Stepwise substitution of a minibinder against Mini-ribonuclease 3

The target was Mini-ribonuclease 3 from Veillonellaceae, or possibly a single domain of it: MEFKRVLFLKKQMAQKLGRGSPELGEQDIFAMDALTLAYIGDVCWSFFVRKALIDTGIYNVQILNSLASEMVSARQQSRILFEIKELLSDRELKVCKRARNTHSTVPKSATVEEYRESTAFEGLLGYLYLSRQKERLDFLMGRGLSYLAREFHDE

The starting minibinder had the sequence: RRYDSWYEDFYALVYILLRRLAREGKLKRMSPEGREAFERFDSAFREYESTGDFDAFLAKLRR

Predicted starting complex, target first:
């Protein structure tokens, strides 16, 4: 597939997602399939991390990829969720619980517990994103980065 | 206000991970541009550790 065609398709998809999506209420999103919430939450976290990396002025893809892979792993997402759990509302905790209990194929690079917790983290982020809770989403993701900084410092 | 609460912590995280890349020998596998980007960040952050001046650190990175 030609590079220009790929860019065109990505632009079309972004337009459809922003324009053609049915308007969902918070209750519909709360009840949404947990793996679907984690599907978009994965993107939310990766985008937040990668945007923050670009903001540091490092314009080298090899370094950016290496740093991003260290921050977006299931292991790190699991650690972040454990740390921010006390900040979560009852409704947010229920989203995490449902995502944690879902059945899925576990990646070889993670324990079952790390994977379940990372799915819960991503499910939480997906829920906040789709329900348009941007300030809350950014707050929790920022706390996640601060936690990682402290954990890596102590290693 | 000027920075989100996680912002300074994130730069420290980046520094720690860059040092890990160096310890693991992965820096030698990078392009000359990659090694230069590493050295620029590393030098600026070491100075920041000494001075405590985060604004000066950011100014050096963004030039």
């Amino acid at each position: 597939m030609e590079f220009k065609r790929v860019l065109f398709l990505k632009k079309q998809m972004a337009q459809k997602l922003g324009r053609g999506s049915p308007e969902l209420g918070e209750q519909d999103i709360f009840a949404m399939d947990a793996l679907t919430l984690a599907y978009i939450g994965d993107v939310c976290w990766s985008f937040f991390v990668r945007k923050a990396l670009i903001d540091t002025g490092i314009y080298n893809v090899q370094i950016l990829n290496s740093l991003a892979s260290e921050m977006v792993s299931a292991r790190q997402q699991s650690r972040i969720l454990f740390e921010i759990k006390e900040l979560l509302s009852d409704r947010e905790l229920k989203v995490c619980k449902r995502a944690r209990n879902t059945h899925s194929t576990v990646p070889k690079s993670a324990t079952v517990e790390e994977y379940r917790e990372s799915t819960a983290f991503e499910g939480l982020l997906g829920y906040l994103y789709l329900s348009r809770q941007k300030e809350r989403l950014d707050f929790l993701m920022g706390r996640g980065l601060s936690y990682l900084a402290r954990e890596f410092h102590d290693e | 206000r000027r920075y989100d609460s996680w912002y300074e912590d994130f730069y420290a995280l980046v520094y720690i991970l860059l040092r890990r890349l160096a310890r693991e020998g992965k820096l030698k596998r990078m392009s000359p541009e990659g090694r230069e980007a590493f050295e620029r960040f590393d030098s600026a952050f070491r100075e920041y550790e000494s001075t405590g001046d985060f604004d000066a650190f950011l100014a050096k990175l963004r030039r």

All structures and binding effects described here were computed rather than measured.

The first step combined the binder substitutions D9E and E33K, and the variant was predicted to bind less avidly than the reference, meaning the best design so far, at this point the starting sequence. D9, in the binder's first helix, had hydrogen-bonded to target S146, while E33, in its second helix, had only grazed target N60. The variant could not be placed reliably on the target, and the effect of lengthening one acid could not be separated from that of reversing the other's charge. Neither substitution was kept.

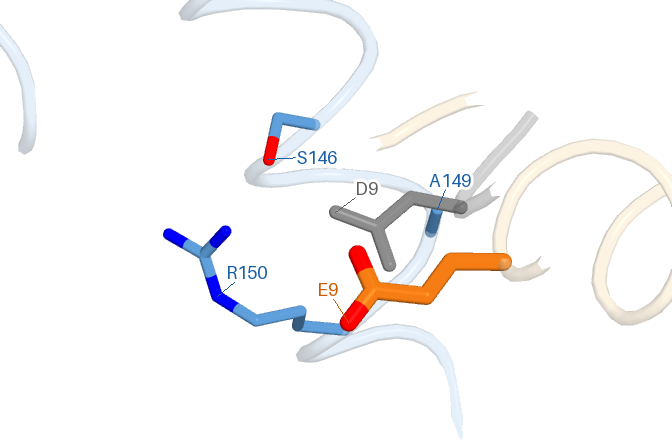
Binder D9E beside target S146, A149 and R150, with the old side chain in gray, the new one in orange and target residues in blue. Each close-up shows one of several predicted models, with close polar atoms joined by dashes; the description keeps to bonds found in a majority of the models.

In the second step, S5D with L13F was harmful to predicted binding. Within the first helix, binder S5 had made only glancing contact with target S146, whereas L13 had nestled among target M71, L148, A149 and F152. No dependable model of the new complex emerged, although a bulkier ring in that hydrophobic patch was a plausible cause. The reference was unchanged.

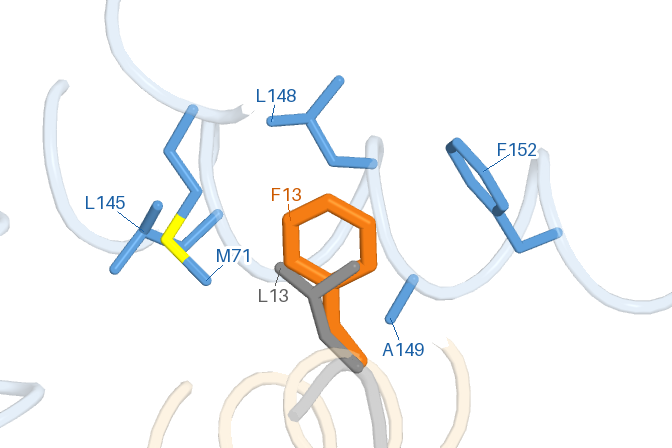
Binder L13F with target M71, L145, L148, A149 and F152.

F41L, in the second helix, was computed to be a regression from the reference and was discarded. The binder's phenylalanine had rested against target I58. Leucine is also hydrophobic but smaller, so it may have covered I58 less well, although the variant's binding mode was too uncertain to confirm this.

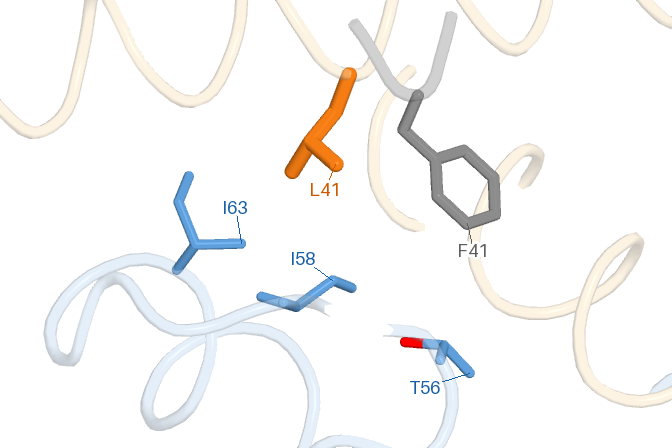
Binder F41L with target T56, I58 and I63.

The binder with L61Y, in the third helix, was expected to bind about as avidly as the reference. Leucine had just brushed target T56, and tyrosine formed a hydrogen bond to that residue's backbone. Such a bond at the interface edge may do little more than replace one to water. The substitution was not adopted.

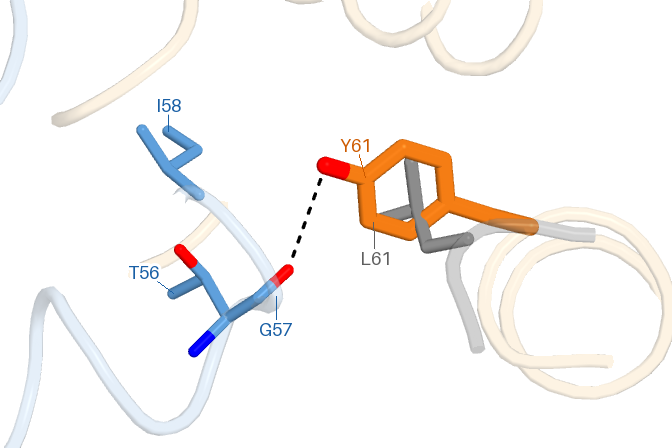
Binder L61Y with target T56, G57 and I58.

Pairing L13K with R62H was very harmful to modelled binding, and both were dropped. Binder R62, in the terminal loop, had scarcely reached target D55, while L13 had occupied the hydrophobic patch around target M71 and F152. The new contacts could not be established. Burying a lysine charge in that patch seemed the likelier problem, though the step did not isolate it.

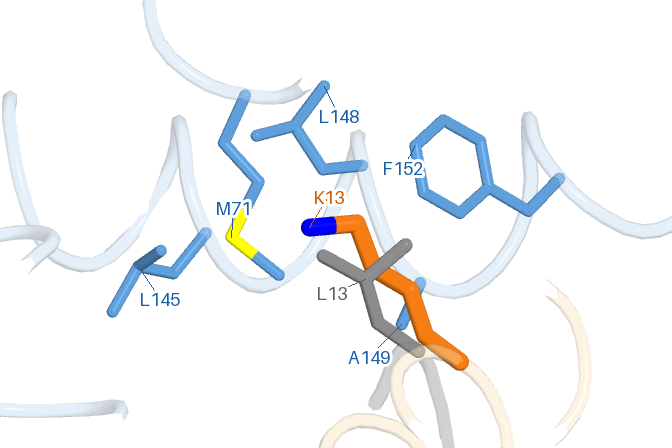
Binder L13K with target M71, L145, L148, A149 and F152.

L13F on its own was a predicted regression, so leucine was retained. The ring met the same target residues as before, M71, L148, A149 and F152. Elsewhere, binder W6 lost target F48, A52 and G142 and picked up S146, while binder L18 gained target I63. The larger residue appeared to fit only by shifting the first helix, which could also account for the result of the second step.

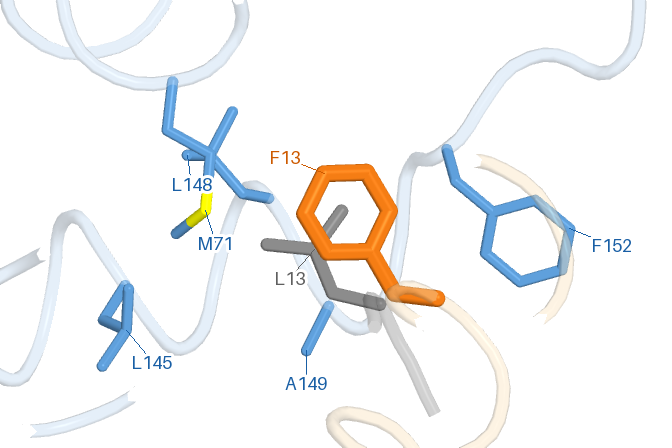
Binder L13F among target M71, L145, L148, A149 and F152.

With F10D and A37F, the binder was predicted to bind far less avidly than the reference, and the pair was rejected. F10, in the first helix, had lain against target A52, L53, T56, M71 and L145, and A37, in the second, had grazed target I63. No reliable bound arrangement was found. A short, charged aspartate would suit the largely nonpolar surroundings of F10 poorly, although added bulk at binder position 37 may also have contributed.

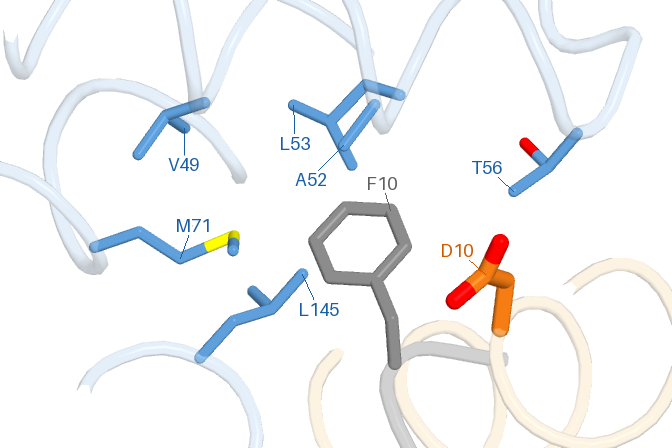
Binder F10D with target V49, A52, L53, T56, M71 and L145.

R20M, in the first helix, was detrimental to computed binding and was not kept. The arginine had formed salt bridges with target E70 and E155 and leaned on target F152. The variant's position on the target remained unresolved, but methionine cannot form salt bridges, which suggested that the positive charge mattered here.

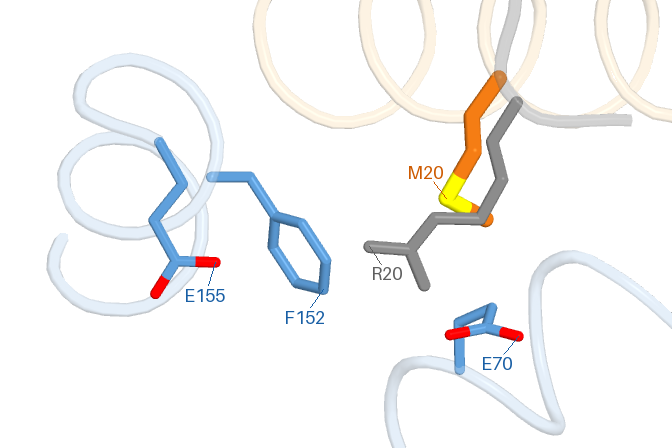
Binder R20M with target E70, F152 and E155.

D9I together with L18V, both in the first helix, gave a large predicted regression and left the reference in place. Isoleucine could not reproduce the side-chain hydrogen bond from binder D9 to target S146, and valine would have less reach than L18 toward target L67. Both new residues are also β-branched, which can be unfavorable in a helix. Without a trustworthy model of the complex, these explanations remained conjecture.

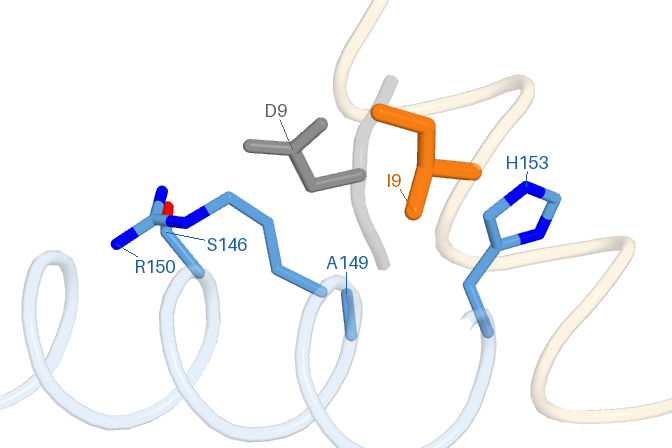
Binder D9I with target S146, A149, R150 and H153.

The binder carrying F10D and L21S was expected to bind much less avidly than the reference and was set aside. Binder L21, late in the first helix, had contacted target S66, and the contacts of the replacements could not be assigned. Both variants containing F10D had thus fared very poorly, pointing to a need for the ring against target L53, M71 and their neighbors, although F10D was never tested alone.

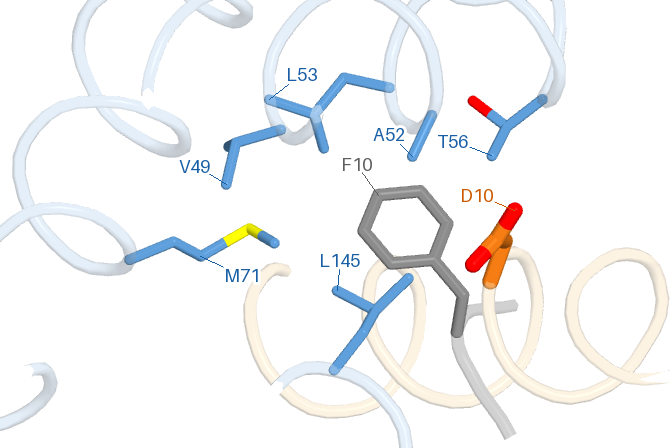
Binder F10D among target V49, A52, L53, T56, M71 and L145.

E33D, in the second helix, was beneficial for predicted binding. Where glutamate had only skimmed target N60, aspartate formed a hydrogen bond to it. Because the charge was unchanged, the gain probably came from geometry, with the shorter, less flexible side chain holding its carboxylate near the asparagine amide. This design became the reference.

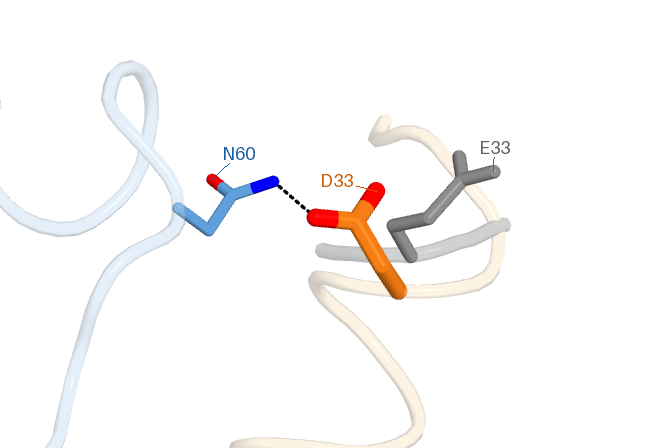
Binder E33D with target N60.

Adding Y7K and G34A was computed to improve on the new reference. Binder position 7, in the first helix, had no persistent target contact with either residue. In the second helix, G34 had lightly touched target N60 and I63, whereas alanine packed against I63. Binder L18 also gained target I58, L21 gained target L67, and S31 added a hydrogen bond to target Q62. The methyl group may have filled a gap and steadied the helix, but a contribution from Y7K could not be excluded. Both were carried forward.

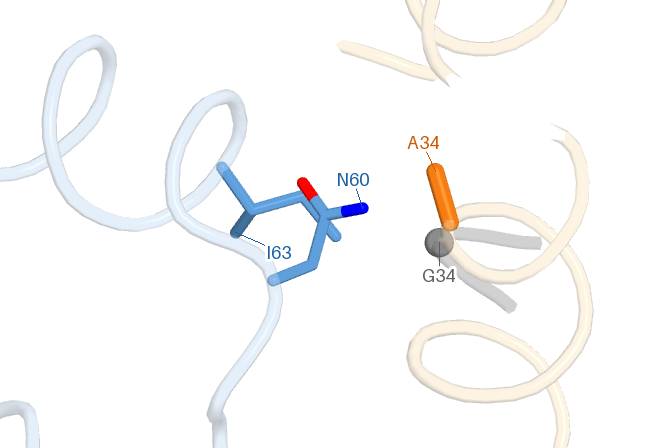
Binder G34A with target N60 and I63.

The binder with L13F and V14L, adjacent in the first helix, was predicted to bind far less avidly than the reference. F13 kept leucine's partners, and L14 pressed against target L53, T56 and L67, which valine had hardly reached. Binder D9 gained target H153, A34 gained target Q62, and Y11 hydrogen-bonded to the backbone of target T56. However, binder F10 lost target L53, and W6 lost target F48 and G142. The enlarged side chains may have crowded these aromatic residues out of position, at a cost the new contacts did not repay. Neither substitution was retained.

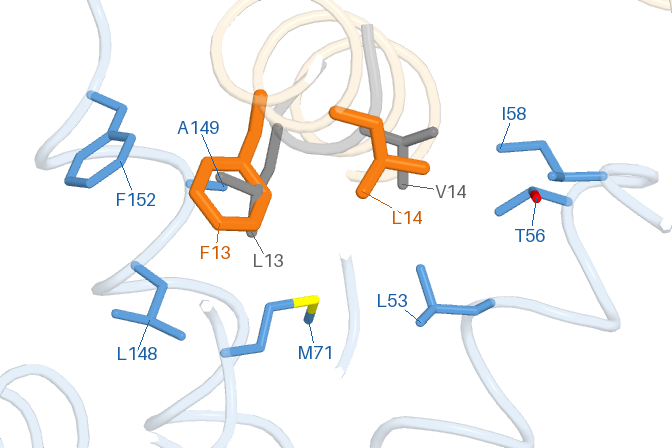
Binder L13F and V14L with target L53, T56, I58, M71, L148, A149 and F152.

R1N with I16R benefited modelled binding, and the variant became the reference. The binder's first residue had no lasting target contact before or after. I16, in the first helix, had lain against target F152 and H153, whereas arginine hydrogen-bonded to the backbone of F152. Binder R20 gained a salt bridge with target D154, while W6 lost target F48 and G142 and L17 lost target E70. The polar contacts near the target's C-terminus plausibly outweighed these losses, though neither substitution was tested alone. Losing those W6 contacts was evidently not decisive in itself.

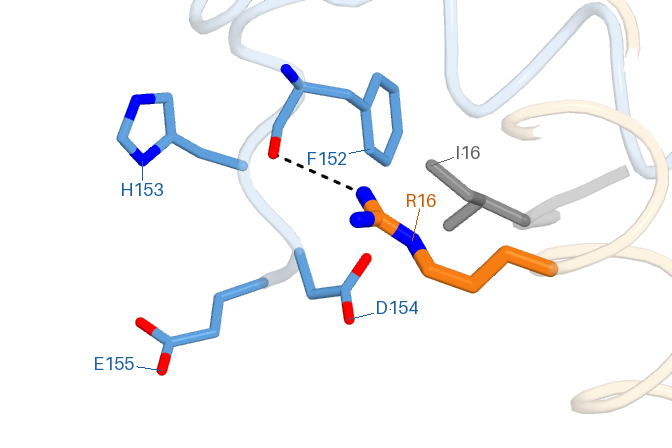
Binder I16R with target F152, H153, D154 and E155.

R19K and S43A, in the first and second helices respectively, brought essentially no predicted change from the reference. Neither position engaged the target consistently before or after, which probably explained the tolerance. Binder L21 gained contact with target L67 without evident benefit, and the pair was not adopted.

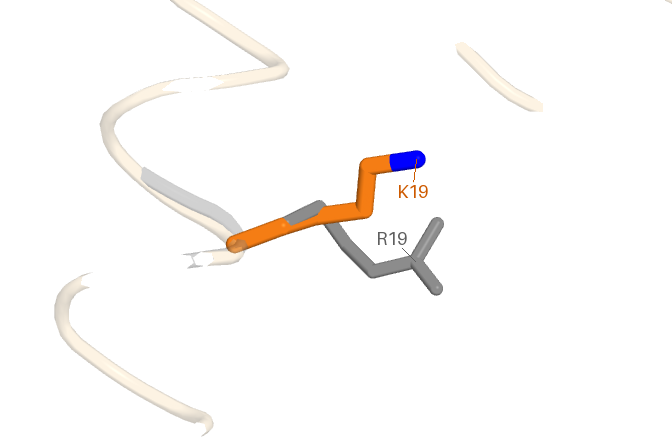
Binder R19K, with no target residue near enough to be drawn.

With L58V, in the third helix, the binder was expected to bind about as avidly as the reference. Neither side chain made a stable target contact. Binder L21 gained target L67, and binder R62 hydrogen-bonded to the backbone of target D55, but these additions made no appreciable difference and the reference stood.

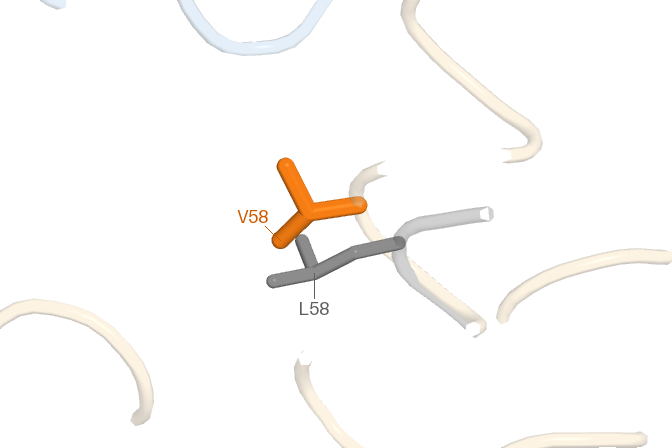
Binder L58V, with no target residue within drawing distance.

The best design therefore carried R1N, Y7K, I16R, E33D and G34A. It was predicted to bind far better than the starting design, and its interface was modelled with confidence.

Its sequence was: NRYDSWKEDFYALVYRLLRRLAREGKLKRMSPDAREAFERFDSAFREYESTGDFDAFLAKLRR

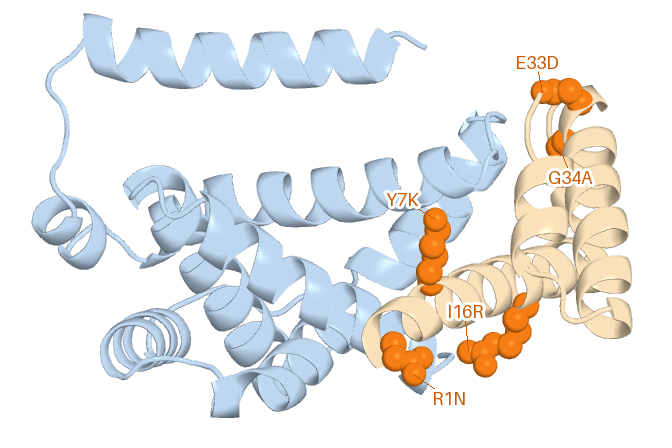
The whole final complex, with the target in pale blue, the binder in pale orange and side chains that differ from the start as orange spheres.

Overall, the predictions favored a binder whose first helix laid a hydrophobic face on the target. Binder F10 covered target A52, L53, T56, M71, L145 and A149, and binder L13 met target M71, L148, A149 and F152, with the binder's W6, Y11, L17, L18 and L21 extending the surface. Leucine was preferred to phenylalanine at binder position 13, but phenylalanine to leucine at position 41, against target I58. Alanine at position 34, against target I63, was favored as part of a pair.

Around this core, the predictions favored polar side chains of suitable reach: aspartate at binder position 33 for target N60, arginine at 20 for target E70 and D154, and probably arginine at 16 for the backbone of target F152. They argued against added bulk at position 13 and against removing the charge at 20. On the weaker evidence of paired substitutions, they also disfavored charge at 10 or 13, enlarging 13 and 14 together, and replacing binder D9.